# Designing a minibinder against HypA

The target is the hydrogenase maturation factor HypA from an unclassified member of candidate division Zixibacteria, though the sequence may cover only one domain. HypA proteins help deliver nickel to hydrogenases.

Target sequence: MLTGGKMEPVMHELRVATEIMEIVRQEMIRRKLTGIKEVGVRLGALSGFDAEALAFSFEAAVVDTALDGARLKIEQVPVKGKCRSCGRDFEVNEFVFICPHCGSGEMDMTQGEELDITYLVEDKP

Starting binder, 65 residues: QLDLDFEGEFEVDFESEEEEAEYQAFLRRLKRSLRAMRASRAVLREIFRKFVKAFLRRMRRRRQQ

Structure prediction before any mutation:
Amino acid sequence: MLTGGKMEPVMHELRVATEIMEIVRQEMIRRKLTGIKEVGVRLGALSGFDAEALAFSFEAAVVDTALDGARLKIEQVPVKGKCRSCGRDFEVNEFVFICPHCGSGEMDMTQGEELDITYLVEDKP
Amino acid sequence: QLDLDFEGEFEVDFESEEEEAEYQAFLRRLKRSLRAMRASRAVLREIFRKFVKAFLRRMRRRRQQ
């Protein structure tokens, strides 16, 4: 059994993984880096991407490129909101968009849609 | 249907029947995903090779844990 992650070849995630690779490749040129070991990514729960599929797709995308061997380190980011009725901040669990304090369904989402590259780790010989 | 028989480009050593079954299941899933794409045979082959290489690297890493 393949524990610790799914090796699902999902084309939706491959397209985004390729975009991430291109952004990192451009940054490598700008900073004159020769190899990357790790790419840090913040991934919101409402981003539309599966973390394990994205990580696997990135490992595939970088094969035979300057980034060959690089892996994503994904921080999954929960959904958070601010109630318009009572003004309180809260975390949205199980996609229930109701203020747990006052029961209002009127809220502003304050996080949960992220897809951000946050750091690179250079692969120094 | 598209002919996606690229697996012959790889020589794979399996340590068990379970590994071989996992690889074959992966190939079936990969080919299904590729058949749904609108891309040339050359592009599909490139994607196939990248995913197979990634899969085999993960399989080998698991052996060394």
């Amino acid at each position: 059994m393949l524990t610790g992650g799914k090796m699902e070849p999902v084309m939706h995630e491959l397209r985004v993984a390729t975009e991430i690779m291109e952004i990192v490749r451009q940054e490598m040129i700008r900073r004159k880096l020769t190899g990357i070991k790790e790419v840090g990514v913040r991934l919101g729960a409402l981003s539309g991407f599966d973390a394990e599929a994205l990580a696997f797709s990135f490992e595939a995308a970088v094969v035979d490129t300057a980034l060959d061997g690089a892996r994503l380190k994904i921080e999954q980011v929960p959904v958070k909101g601010k109630c318009r009725s009572c003004g309180r901040d809260f975390e949205v669990n199980e996609f229930v968009f109701i203020c747990p304090h006052c029961g209002s369904g009127e809220m502003d989402m304050t996080q949960g849609e992220e897809l951000d590259i946050t750091y690179l780790v250079e692969d120094k010989p | 249907q598209l002919d996606l028989d690229f697996e012959g480009e790889f020589e794979v050593d399996f340590e068990s029947e379970e590994e071989e079954a996992e690889y074959q299941a992966f190939l079936r899933r990969l080919k299904r995903s590729l058949r749904a794409m609108r891309a040339s045979r050359a592009v599909l082959r490139e994607i196939f090779r990248k995913f197979v290489k990634a899969f085999l690297r993960r399989m080998r890493r698991r052996r060394q844990q």

The site includes the target's flexible-looking N-terminal stretch around Met7 and Pro9, a hydrophobic helical surface formed by Met11, Leu14, Phe56 and Ala60, and the acidic residues Glu52, Glu59, Asp64 and Asp68. The binder meets it with two helices.

Every structure and binding verdict here comes from computation, not experiment. Each mutant carries swaps in the binder and is compared with the baseline, the best design up to that point.

## 1. R29W and R41L

In the binder's first helix, Arg29 forms a salt bridge with the target's Glu8 and rests against Pro9. Arg41, in the second helix, has no lasting contact.

The mutant scores above the starting design and becomes the baseline. Trp29 lies against the target's Met7 and Val10, while Leu41 stays unengaged. The pose shifts: binder Phe26, Leu30 and Ser33 let go of Pro9, Ser33 and Phe51 reach Val10, and Arg58 gains a salt bridge with Glu52. Added hydrophobic packing may help, but neither swap is tested alone.

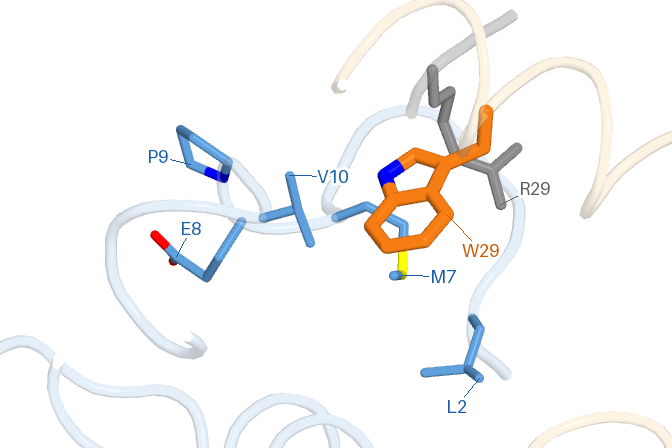
R29W near the target's Met7, Glu8, Pro9 and Val10, with the old side chain gray, the new one orange and target residues blue. In every panel, a dashed line is a polar contact in that particular model; some don't hold up in repeat predictions, and the text doesn't count them.

## 2. S33M and A36Q

Both positions are in the first helix, where Ser33 touches the target's Val10 and Ala36 makes no regular contact.

The modelled interaction gets weaker. Met33 still meets Val10, Gln36 finds no partner, and binder Ile47 loses the target's Leu14. The larger side chains may nudge the helices out of position.

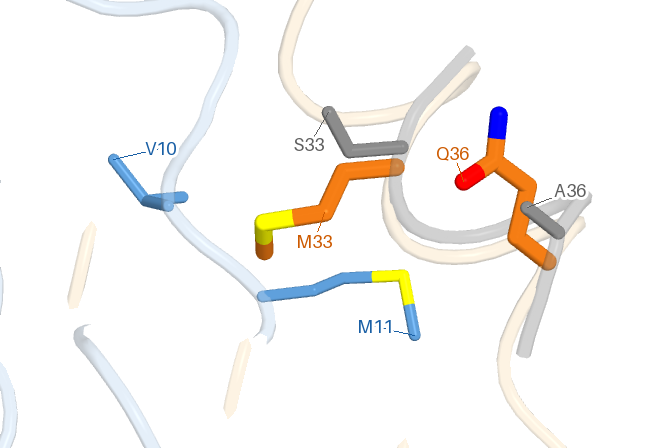
S33M and A36Q beside the target's Val10 and Met11.

## 3. S33R and M37L

Ser33 sits against the target's Val10, and Met37, in the loop between the binder's helices, against Met11.

This pair is predicted to be very harmful. Arg33 makes a salt bridge with Glu8 and touches Met11, but Leu37 falls out of contact. Branched leucine may lack methionine's reach, and the new salt bridge does not rescue the mutant.

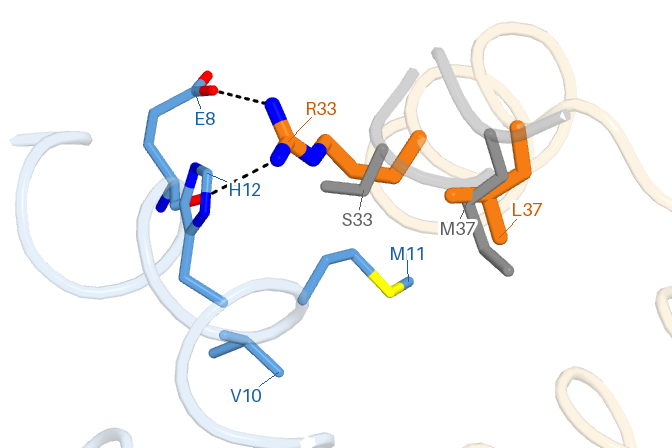
S33R and M37L with the target's Glu8, Val10, Met11 and His12.

## 4. K50M and F51E

In the second helix, Lys50 lies along the target's Ala60 and Val63 and hydrogen-bonds to the backbone of Ala61 and Val63. Phe51 nestles among Val10, Leu14, Phe56, Ser57 and Ala60.

The mutant scores far below the baseline, and no reliable bound arrangement emerges. Methionine cannot donate lysine's hydrogen bonds, and glutamate would bury a charge in a greasy pocket. Either could account for the result.

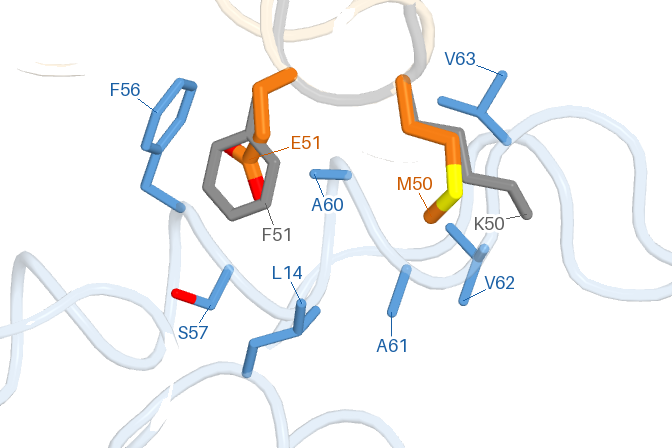
K50M and F51E laid onto the baseline's pose, near the target's Leu14, Phe56, Ala60 and Val63.

## 5. R57L and R58Y

Further along that helix, Arg57 pairs with the target's Asp68. Arg58 bridges to Glu52 and Glu59 while leaning on Phe56.

Predicted binding weakens sharply, and the binder's placement becomes uncertain. Both replacements are uncharged, so the likely cost is the loss of partners for this acidic patch.

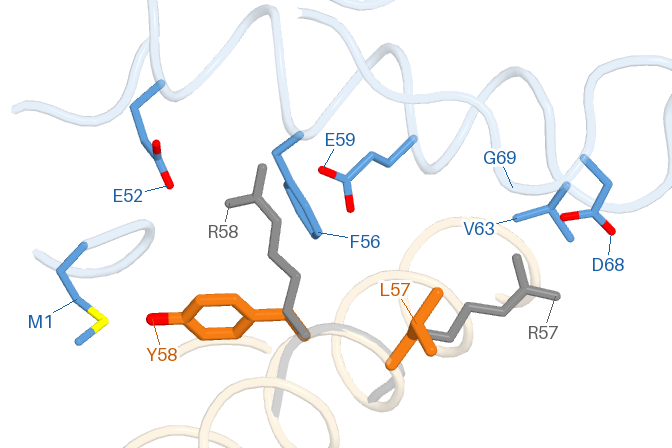
R57L and R58Y overlaid on the baseline's pose, with the target's Glu52, Phe56, Glu59 and Asp68.

## 6. I47R and R58P

Ile47, in the second helix, touches the target's Leu14. Arg58 engages Glu52, Glu59 and Phe56.

Together the swaps are predicted to be highly harmful, leaving no trustworthy model of the complex. Arg47 would bring charge to a hydrophobic contact, while Pro58 would remove the salt bridges and probably distort the helix.

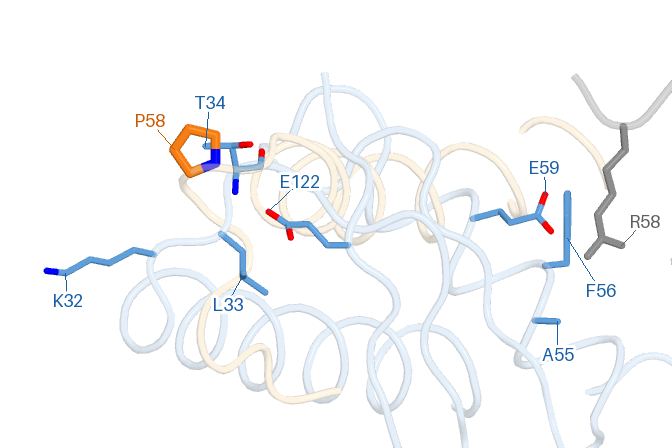
R58P placed on the baseline's pose, near the target's Ala55, Phe56 and Glu59.

## 7. E22S and S33A

In the first helix, Glu22 only grazes the target's Thr3, and Ser33 contacts Val10.

The mutant falls far below the baseline, with no dependable placement on the target. Such modest contacts do not explain so large a drop.

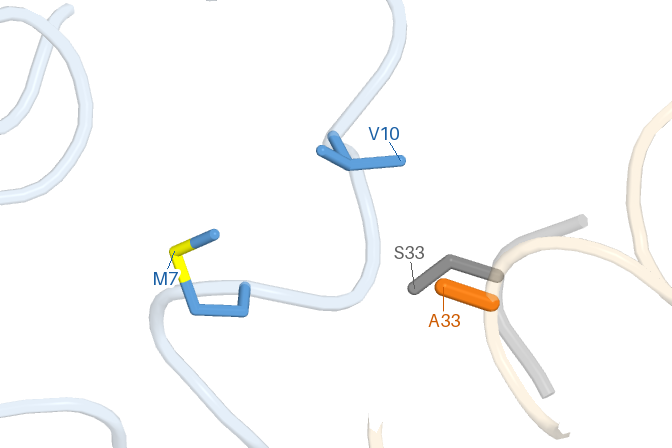
S33A beside the target's Met7 and Val10.

## 8. G8E and S33A

The binder's Gly8 lies in a loop without a lasting target contact, and Ser33 again starts against the target's Val10.

The modelled interaction is weaker. Neither Glu8 nor Ala33 of the binder holds on to the target. Both mutants containing S33A lose ground, which hints that serine is useful here, although their different losses suggest the accompanying swaps matter too.

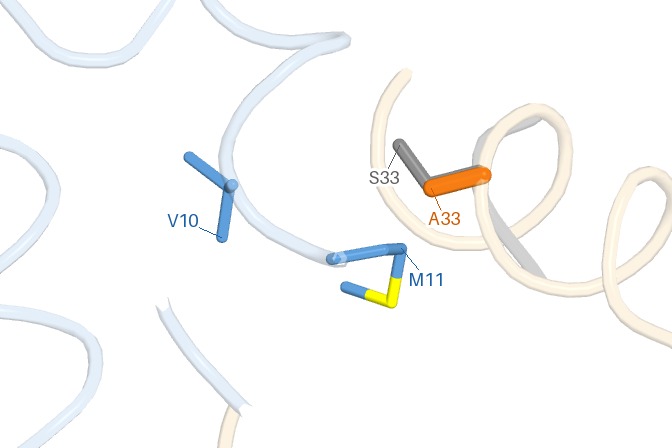
S33A with the target's Val10 and Met11.

## 9. R49V and K50R

Arg49, in the second helix, forms a salt bridge with the target's Asp64. Its neighbour Lys50 touches Ala60 and Val63 and hydrogen-bonds to the backbone of Ala61 and Val63.

This mutant scores below the baseline. Val49 loses the salt bridge. Arg50 keeps the packing and the bond to Ala61, but not the bond to Val63. Lysine's compact tip may fit these backbone oxygens better, though the lost charge at 49 could matter as much.

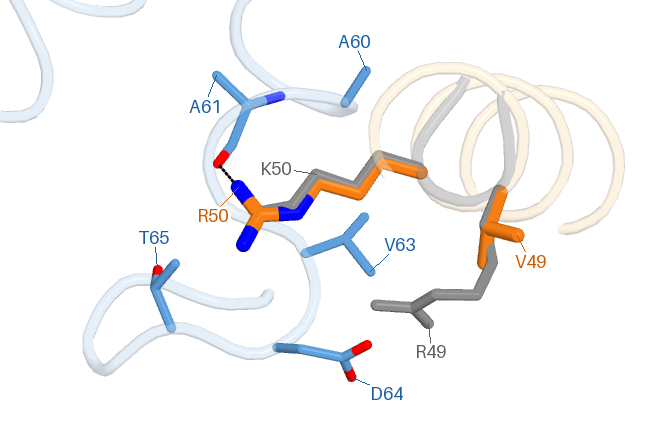
R49V and K50R near the target's Ala60, Ala61, Val63 and Asp64.

## 10. A25H and R58N

Ala25, in the first helix, just brushes the target's Thr3. Arg58 spans Glu52, Glu59 and Phe56.

The predicted effect is severely harmful, and the model cannot settle on a bound position. Asparagine is short and neutral. Tyrosine, proline and asparagine at 58 all accompany the same collapse, suggesting that arginine's reach and charge matter, although each comes with another swap.

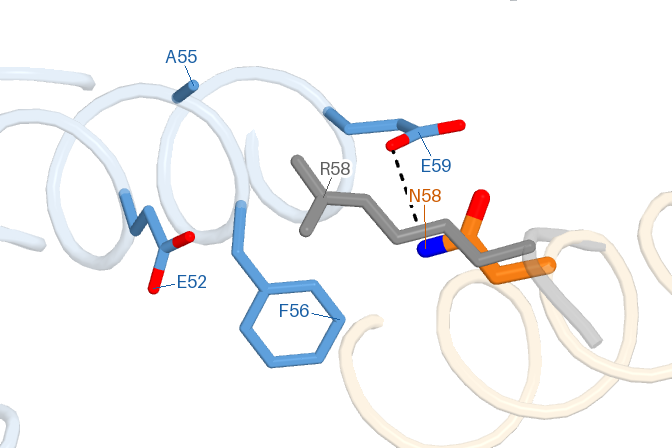
R58N with the target's Glu52, Ala55, Phe56 and Glu59.

## 11. S33T and R57H

Ser33 contacts the target's Val10, while Arg57 makes the salt bridge to Asp68.

The modelled interaction gets much weaker. Thr33 retains Val10 and binder Arg58 adds packing against Glu59, but His57 has no stable partner. Histidine is shorter than arginine and mostly neutral, so the missing salt bridge is a plausible cause. An effect of threonine cannot be excluded.

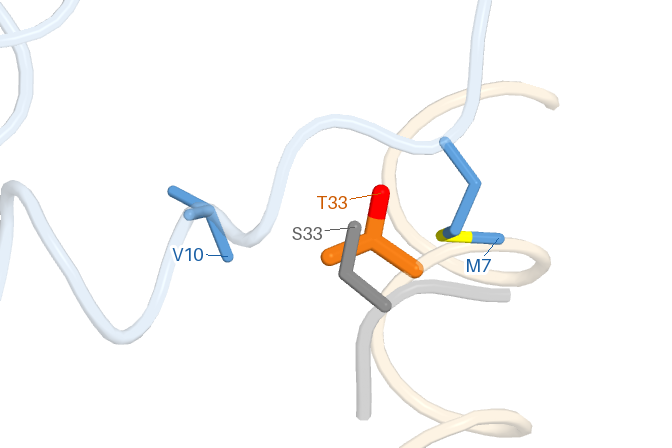
S33T next to the target's Met7 and Val10.

## 12. W29R and S33P

Trp29 covers the target's Met7 and Val10, and Ser33, a helical turn away, also touches Val10.

The mutant scores well below the baseline, a large loss. Neither new residue keeps a contact, so Arg29 does not recover its original salt bridge with the target's Glu8. Proline probably disrupts the first helix.

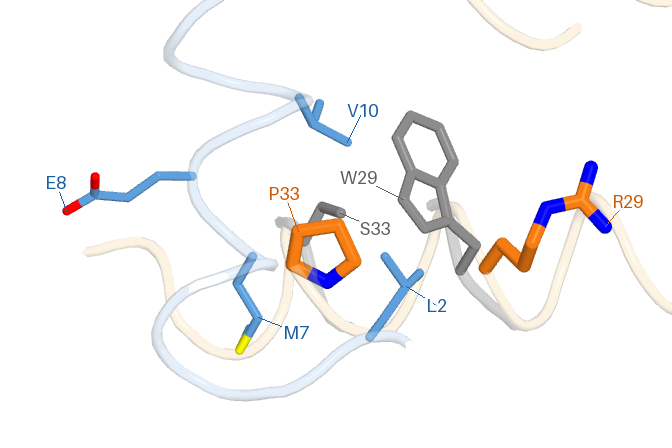
W29R and S33P near the target's Met7, Glu8 and Val10.

## 13. W29S and V43E

Trp29 lies on the target's Met7 and Val10. Val43, in the second helix, has no persistent contact.

These swaps are predicted to be helpful, and the mutant becomes the baseline, with Leu41 retained. Ser29 only skims the target's Glu8 and Pro9, and Glu43 is unengaged. Binder Phe55 gains Met7, while Ser33 leaves Val10. Tryptophan is evidently dispensable in this combination. A small residue may let the target's N-terminal stretch settle differently, or glutamate may suit the binder's helix better than valine.

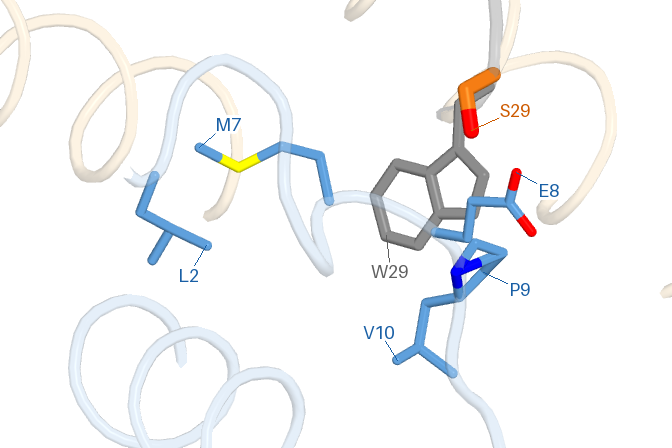
W29S with the target's Met7, Glu8, Pro9 and Val10.

## 14. S33I and R62Q

Ser33 now makes only glancing contact with the target's Pro9. Arg62, late in the second helix, has no regular partner.

The mutant scores below the new baseline. Ile33 reaches the target's Met7, Glu8 and Met11, binder Arg32 gains a salt bridge with Glu8, and Gln62 stays free. The contacts do not explain the loss, a reminder that more touching need not mean a better fit.

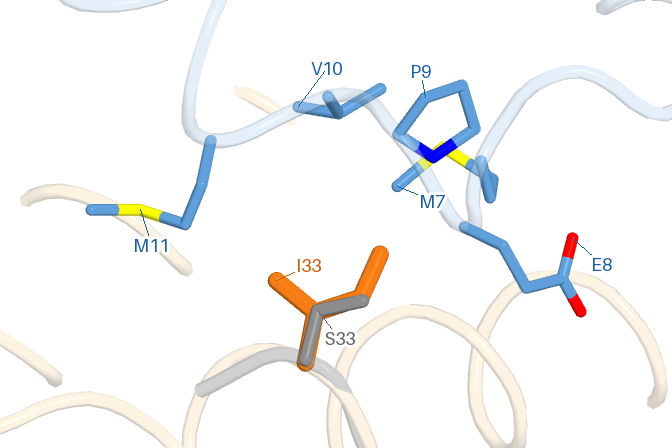
S33I among the target's Met7, Glu8, Pro9 and Met11.

## 15. E18Q and R60E

Neither Glu18 in the first helix nor Arg60 in the second keeps a contact with the target.

The modelled interaction gets stronger, and both swaps join the baseline. Gln18 and Glu60 also stay off the target, so direct contacts offer no explanation. Glu60 might steady the arginine-rich helix by easing repulsion within it.

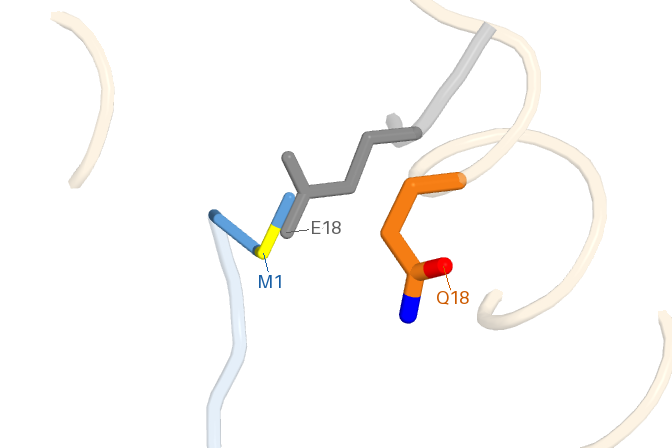
E18Q with the target's Met1.

## 16. G8S and S33M

The binder's loop residue Gly8 remains out of contact. In this baseline, Ser33 hydrogen-bonds to the backbone of the target's Pro9 and touches Met11.

The pair is predicted to be harmless, scoring about level with the baseline, and is not kept. Ser8 makes no contact, while Met33 lies against the target's Met7, Val10 and Met11. Binder Phe26 gains Met7, and Ser29 bonds to the backbone of Gly5 and Met7, but Phe26, Leu30 and Phe51 all lose Pro9. Gains and losses seem to cancel. Since S33M accompanied a loss in mutant 2, its effect may depend on context.

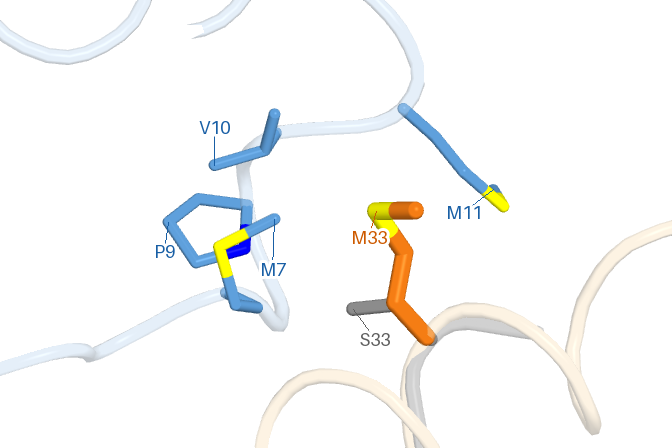
S33M beside the target's Met7, Pro9, Val10 and Met11.

## 17. F51L and A54F

In the second helix, Phe51 fills the space among the target's Pro9, Met11, Leu14, Phe56, Ser57 and Ala60. Ala54 fits closely against Phe56, Glu59 and Ala60.

Predicted binding becomes far weaker, with no convincing bound arrangement. Leucine may underfill the pocket, while phenylalanine at 54 probably crowds a tight spot.

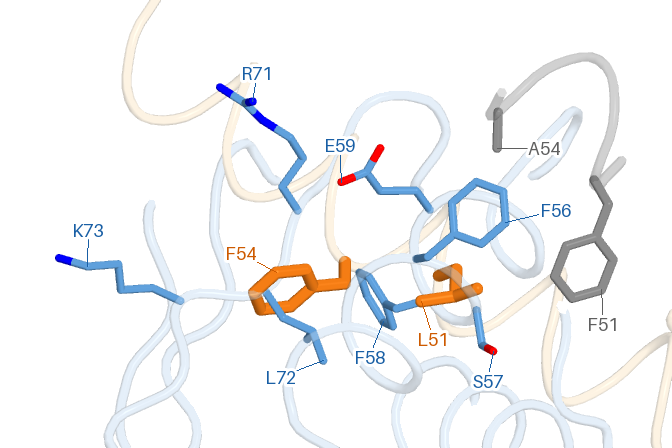
F51L and A54F superimposed on the baseline's pose, near the target's Phe56, Ser57 and Glu59.

## The best design

Mutant 15 is the best overall. It carries E18Q, R29S, R41L, V43E and R60E, scores far above the start, and has a confidently predicted interface.

Final sequence: QLDLDFEGEFEVDFESEQEEAEYQAFLRSLKRSLRAMRASLAELREIFRKFVKAFLRRMERRRQQ

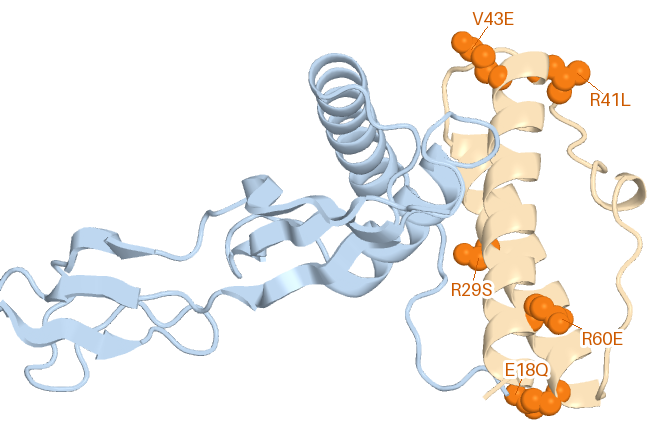
The final complex, with the target pale blue, the binder pale orange and side chains that differ from the start as orange spheres.

## What this target wants

The predictions favor an interface carried by the binder's second helix. At its centre, a large aromatic Phe51 and a small Ala54 fit the target's surface around Phe56 and Ala60. Hydrophobic Ile47, Met37 and Phe55 cover Leu14, Met11 and Met7 respectively.

Around that core, they favor long, positive side chains: Lys50 for the target's backbone at Ala61 and Val63, Arg49 and Lys53 for Asp64, Arg57 for Asp68, and Arg58 and Arg61 for Glu59, with Arg58 also reaching Glu52.

In the first helix, Phe26 and Leu30 rest on the target's Pro9, and serine suffices at 29 and 33. No mutant replacing Ser33 scores above its baseline. The gains come from changes at the rim or away from the interface, always in pairs, so individual credit remains uncertain.

The predictions argue against charge in the hydrophobic core, bulk at 54, proline within the helices, and neutral replacements for the arginines facing the target's acidic residues.